A two-helix minibinder against an archaeal DUF1858 protein

A histidine at the end of a helix, in a neighbourhood rich in methionine, marked the binding site on the target, a DUF1858 domain-containing protein from a Candidatus Woesearchaeota archaeon. All structures described here were modelled, and their implications for binding were estimates that no experiment had checked.

Target sequence: MENEPKIKANKGMSFFELIEKFPQSTEILQNNGLHCMGCMMAKVESVEQGCKMHGMDDAQIDKMIEEINGEVPNKKTDN

Starting minibinder, 71 residues: SKLRRVRRQLRLQRRYYRELPRRVLREEYARENGGRLPSDAEINRMVDRYFEENREYFREMGRVVVRRILN

This is the structural model for those sequences.
Amino acid sequence: MENEPKIKANKGMSFFELIEKFPQSTEILQNNGLHCMGCMMAKVESVEQGCKMHGMDDAQIDKMIEEINGEVPNKKTDN
Amino acid sequence: SKLRRVRRQLRLQRRYYRELPRRVLREEYARENGGRLPSDAEINRMVDRYFEENREYFREMGRVVVRRILN
């Protein structure tokens, strides 16, 4: 049951899959100007394609995905 | 120029977001109608309604593109 391999977010996921599997992504998407709407397009539109249609390049998309996965260690302010 | 890039990107965005909801709405219709696909008139009406119901979302997407290219 809890032996499932952990998957990471990737830009090939639909927005719906991304938000469903990684709820923290909603805020990160909004910060990148990708407002989640309750429309059916989120179920089929890939994150990569939607980001490109919003004017993001590959580097910006990859950085966003890294943030969702917790892989962007700009700074740790745990104090 | 940056204005030409903005206009091209907005045209691509409008074209893409016309085709994507068309696919989704066709799939939903078929699921609810025993596999039958909507006619062209039916699907066009469904897509037009979808855009009207989501006008603010599509306007915001356009603004994000403009902001990104001008930066």
């Amino acid at each position: 049951m809890e032996n499932e391999p952990k998957i990471k977010a990737n830009k090939g996921m639909s927005f719906f899959e991304l938000i469903e599997k990684f709820p923290q992504s909603t805020e990160i998407l909004q910060n990148n100007g990708l407002h989640c709407m309750g429309c059916m397009m989120a179920k089929v539109e890939s994150v990569e394609q939607g980001c490109k249609m919003h004017g993001m390049d590959d580097a910006q998309i990859d950085k966003m995905i890294e943030e969702i996965n917790g892989e962007v260690p700009n700074k740790k302010t745990d104090n | 120029s940056k204005l030409r890039r903005v206009r091209r990107q907005l045209r691509l965005q409008r074209r893409y977001y016309r085709e994507l909801p068309r696919r989704v709405l066709r799939e939903e219709y078929a699921r609810e109608n025993g596999g039958r696909l909507p006619s062209d008139a039916e699907i066009n009406r469904m897509v037009d309604r979808y855009f009207e119901e989501n006008r603010e979302y599509f306007r915001e997407m356009g603004r994000v593109v403009v902001r990104r290219i001008l930066n």

In the starting model, the binder's first helix lay along target Met40, Met41, Val44, Glu45 and Met53, while its second covered target His35, Met37 and the helix-ending His54. Each variant was made from, and compared with, the best design so far, called the parent sequence.

R68G was predicted to be harmful. In the second helix, binder Arg68 had hydrogen-bonded to the backbone of target Asn32 and His54 and rested against Gly55 and Met56. The variant could not be placed reliably on the target, plausibly because glycine offers no side chain and weakens helices.

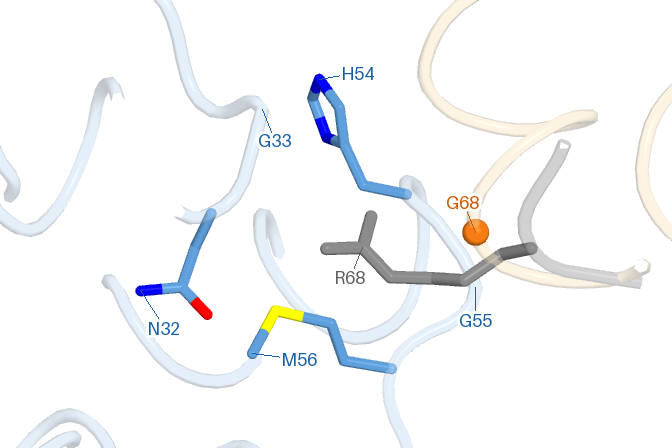
R68G overlaid on the parent's pose, with the old side chain gray, the new residue orange and target Asn32, Gly33, His54, Gly55 and Met56 blue. Throughout, dashed lines are the polar contacts of just the one model drawn; only those that persist from model to model count as bonds in the text.

N44D+V64T was predicted to be harmless, but brought no gain and was not kept. Binder position 44 had no lasting target contact. Binder Val64 had sat against target Gly33, whereas the similarly sized threonine only grazed Gly33 and His54.

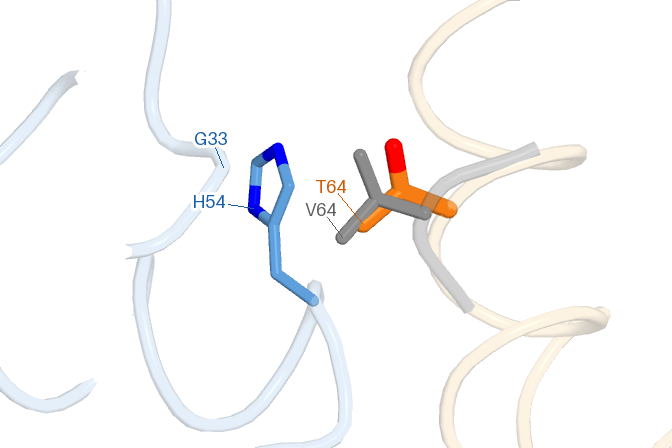
V64T beside target Gly33 and His54.

For V24I+E27T+F58L, the predicted effect was harmful. Of the original binder residues, only Val24 had steadily engaged the target, among Met40, Met41 and Val44. Isoleucine may have crowded this patch, but without a dependable model of the complex the cause remained open.

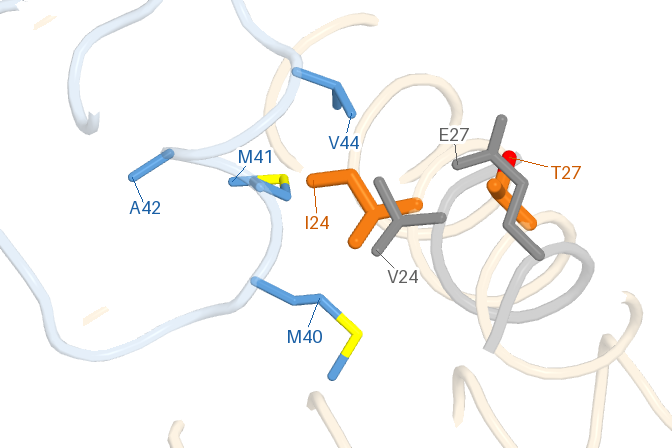
V24I+E27T overlaid on the parent's pose, near target Met40, Met41, Ala42 and Val44.

P21A+N44D was predicted to be helpful and became the parent sequence. Binder Ala21 touched target Met41 more lightly than proline had, and binder Asp44 stayed off the interface, so contacts did not explain the gain. Removing a proline may have regularized the first helix, although that mutation was never tested alone.

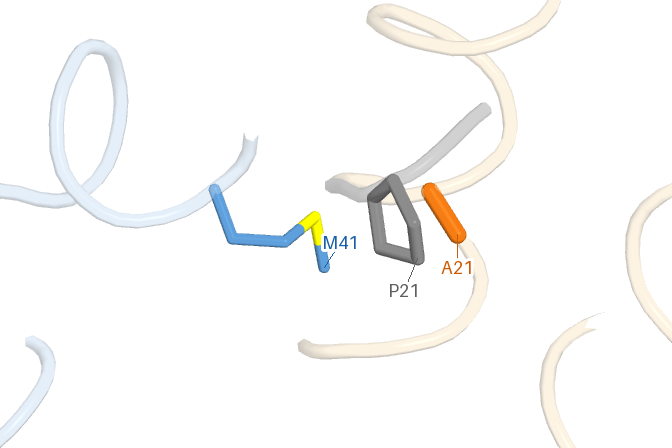
P21A beside target Met41.

M61A, in the second helix, was helpful in the prediction and was carried forward. Like methionine, alanine lay against target His54, but binder Tyr17 now exchanged its contact with target Met53 for one with His54. The smaller side chain apparently made room for the tyrosine, outweighing a lost hydrogen bond from binder Gln9 to the target Met53 backbone.

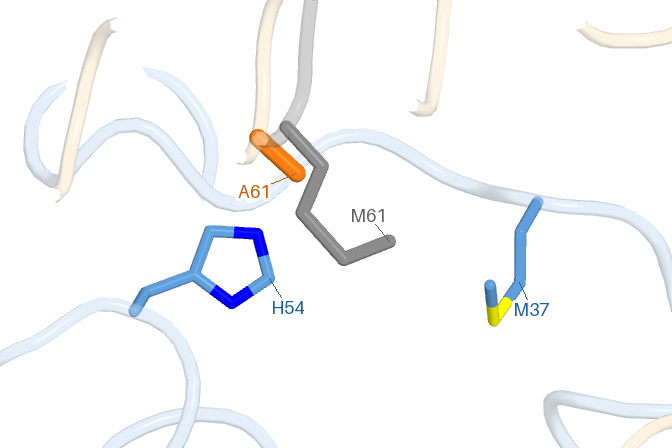
M61A with target Met37 and His54.

The prediction for E60F was neutral, leaving the parent sequence unchanged. The binder's glutamate had only brushed target His35, while phenylalanine covered both Gly33 and His35. Binder Gln9, however, lost its hydrogen bond to the target Lys52 backbone, perhaps offsetting the added packing.

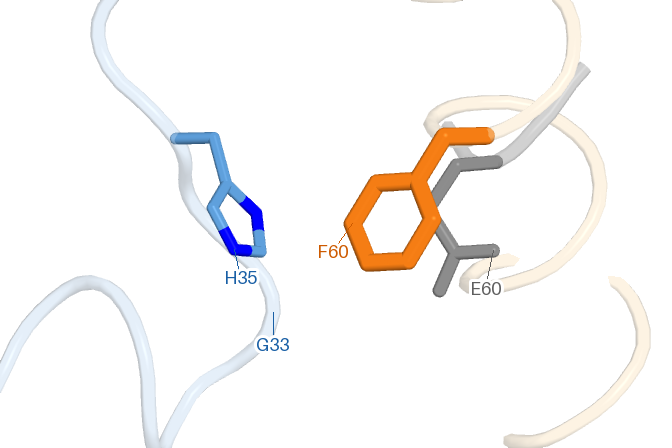
E60F beside target Gly33 and His35.

Q9L+V64T was predicted to be helpful, and both mutations were retained. Binder Leu9 gave up glutamine's hydrogen bond to the target Lys52 backbone for glancing contacts with Lys52, Met53 and Gly55. Binder Thr64 met target Gly33 and His54 as valine had. Leucine's preference for helices may have contributed, but the contacts offered no clear explanation.

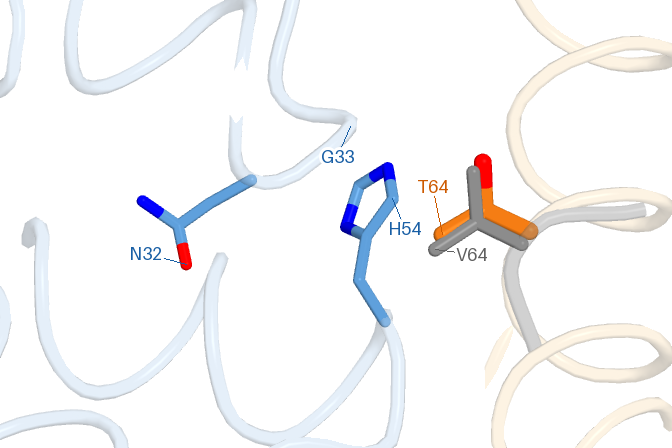
V64T with target Asn32, Gly33 and His54.

L12E+R23E appeared harmless in the model and was set aside. Binder position 12 still skimmed target Met53, and binder position 23 had no steady partner, suggesting that both were peripheral enough to accept negative charge.

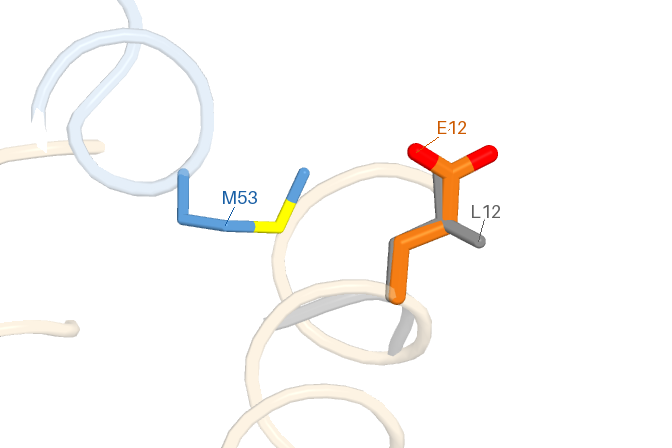
L12E beside target Met53.

A harmful effect was predicted for Y50R+N54Y. Binder Tyr50 had lain against target Met37 and Met41, and binder Asn54 against Met37. The arginine instead met target Met40, and the new tyrosine Cys39 and Met40. Binder Tyr17, Leu20 and Val24 also lost contacts, as though changing the second helix had unsettled the first.

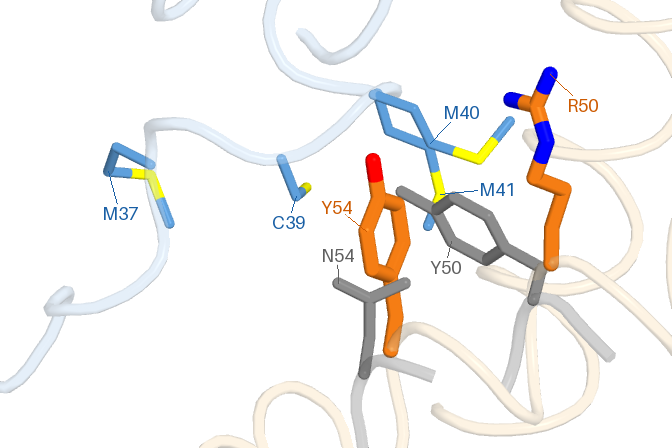
Y50R+N54Y with target Met37, Cys39, Met40 and Met41.

V6A+I43L was predicted to be neutral and was not adopted. Neither binder position engaged the target steadily, before or after. Binder Leu25 and Tyr50 picked up contacts with target Met40, to no evident benefit.

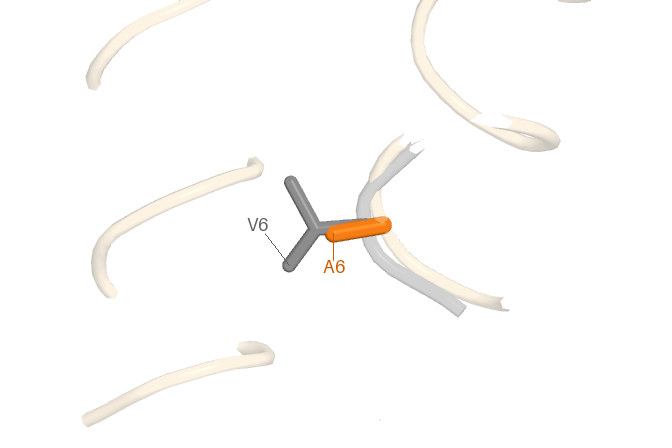
V6A, with no target residue near enough to draw.

A21S+Y50D came out as harmful in the prediction. The serine grazed target Met41 as alanine had, but the aspartate reduced the tyrosine's packing against target Met37 and Met41 to a faint touch on Met41. Binder Phe58 also left Met37. A short, charged side chain probably suited these methionines poorly, although serine could also have weakened the first helix.

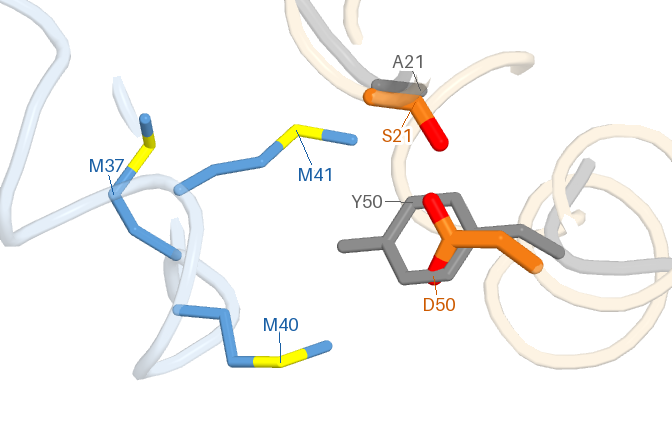
A21S+Y50D with target Met37, Met40 and Met41.

L12W+Y16M was predicted to be severely harmful. Binder Tyr16 had hydrogen-bonded to target Glu45 and lain across Glu45, Gln49 and Met53, whereas methionine kept only Met53. Binder Tyr17 lost its own bond to Glu45 and shifted from target His54 to Met53. The tryptophan's packing against target Lys52 and Met53 seemingly could not replace the hydroxyl groups that had satisfied the carboxylate.

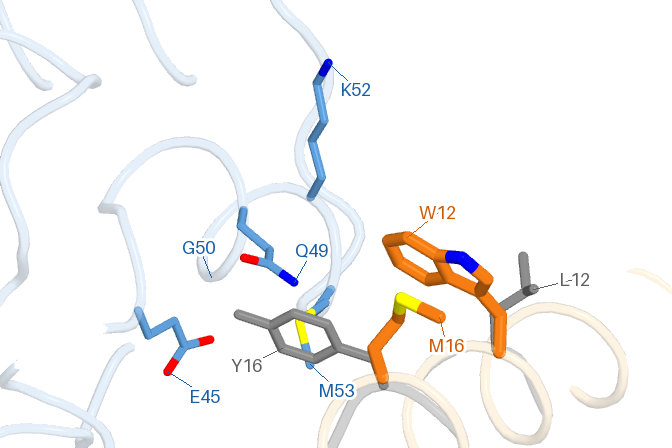
L12W+Y16M with target Glu45, Gln49, Gly50, Lys52 and Met53.

On its own, L12K was predicted to be harmless, and the parent sequence stood. Lysine touched target Met53 as lightly as leucine had, consistent with a tolerant edge position.

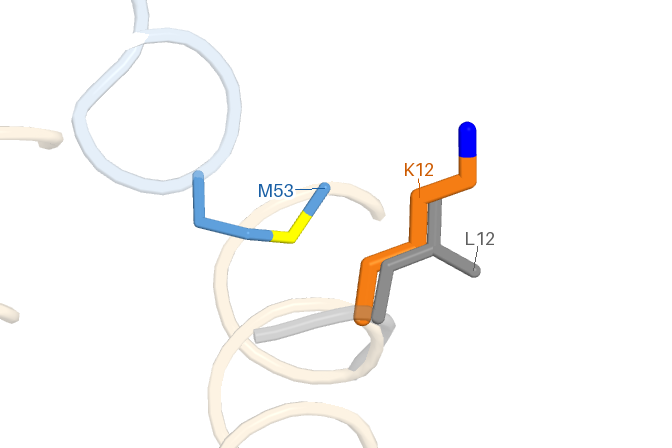
L12K beside target Met53.

The modelled effect of R23L+A61L was harmful. Binder position 23 stayed off the interface and Leu61 still met target His54, but binder Tyr17 and Thr64 both lost that histidine, with Tyr17 returning to target Met53. This reversal of the shift seen with M61A suggested that bulk at position 61 kept neighbours away from His54.

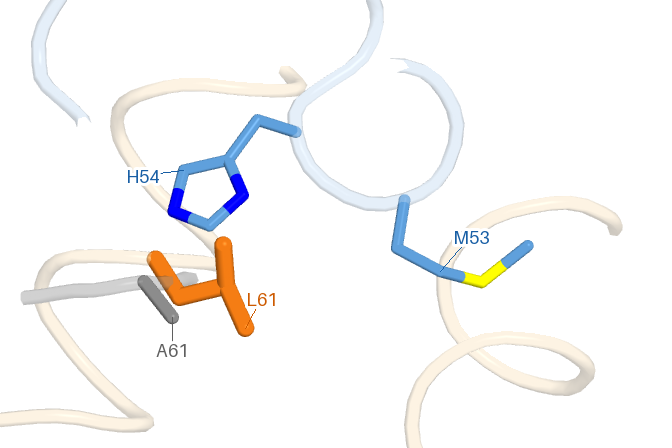
A61L with target Met53 and His54.

L12K+E27D+Y57W was predicted to be helpful and became the parent sequence. Binder Tyr57 had rested on target His35 and Met37. Tryptophan kept Met37, reached His54 and hydrogen-bonded to the backbone of target His35 and Cys36. Binder Lys12 settled against target Met53, while binder Asp27 made no steady contact. The indole, with its broad face and NH donor, was a plausible source of the gain, since L12K alone had been neutral, but it was not tested separately.

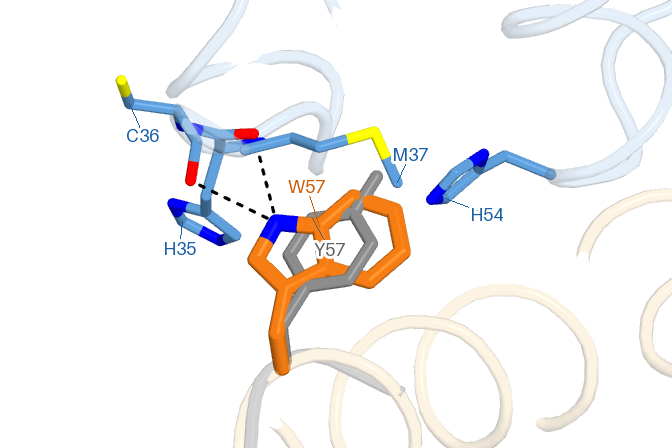
Y57W with target His35, Cys36, Met37 and His54.

For Y17N+A21N+R23I, the predicted outcome was very harmful. Binder Tyr17 had spanned target Met37, Glu45 and His54 and hydrogen-bonded to Glu45, whereas binder Ala21 and Arg23 had only skimmed target Met41 and Val44, respectively. No trustworthy arrangement of the complex emerged. Asparagine was probably too short to replace the tyrosine, and it also favors helices poorly.

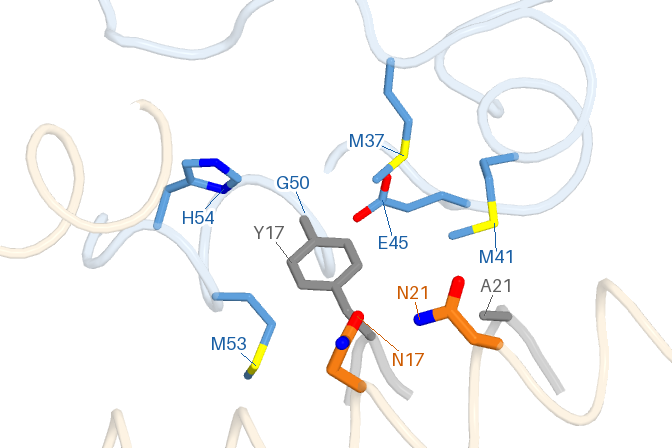
Y17N+A21N overlaid on the parent's pose, near target Met37, Met41, Glu45, Met53 and His54.

Y17L+W57Y+A61E was predicted to be strongly harmful. Binder Leu17 merely brushed target Met41, and binder Tyr57 traded the tryptophan's backbone bonds and packing for contact with target Cys39. Binder Glu61 formed a hydrogen bond to target His54, but this did not rescue a variant that had altered two aromatic contacts and put bulk back at position 61.

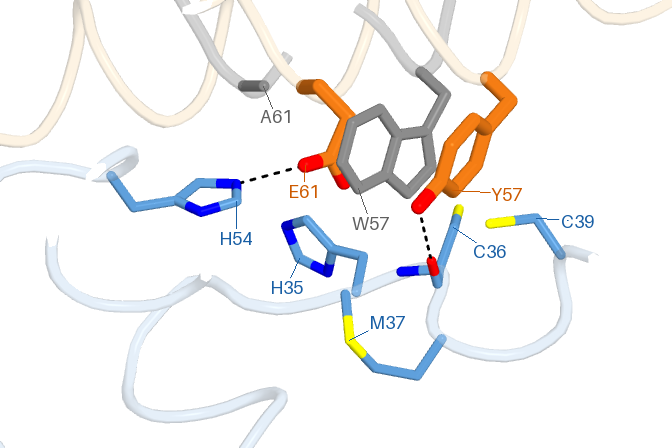
W57Y+A61E with target His35, Cys36, Met37, Cys39 and His54.

The best design overall therefore carried Q9L+L12K+P21A+E27D+N44D+Y57W+M61A+V64T. It was predicted to be far better than the starting binder, and its interface was modelled with confidence.

Final sequence: SKLRRVRRLLRKQRRYYRELARRVLRDEYARENGGRLPSDAEIDRMVDRYFEENREWFREAGRTVVRRILN

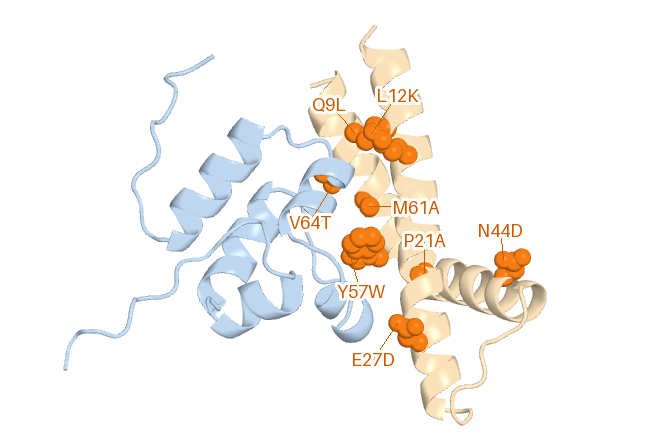
The final complex, with the target pale blue, the binder pale orange and side chains that differ from the start as orange spheres.

On the binder's first helix, the predictions favored tyrosines at positions 16 and 17, which combined ring packing with hydrogen bonds to target Glu45. Binder Leu20 and Val24 covered the nonpolar patch around target Met41 and Val44, and binder Gln13 bonded to the target Met53 backbone. On the second helix, the favored design placed Tyr50 against target Met41, tryptophan at 57 along the target's His35 to Met37 loop, and Arg68 within bonding reach of the target backbone. A small residue at binder position 61 appeared to let Tyr17 reach target His54.

The predictions disfavored variants that removed binder Tyr16, Tyr17 or Arg68, put charge at position 50 or enlarged position 61, though most such mutations were tested in combination. Extra contact at the rim, as at binder position 60, brought no predicted benefit by itself.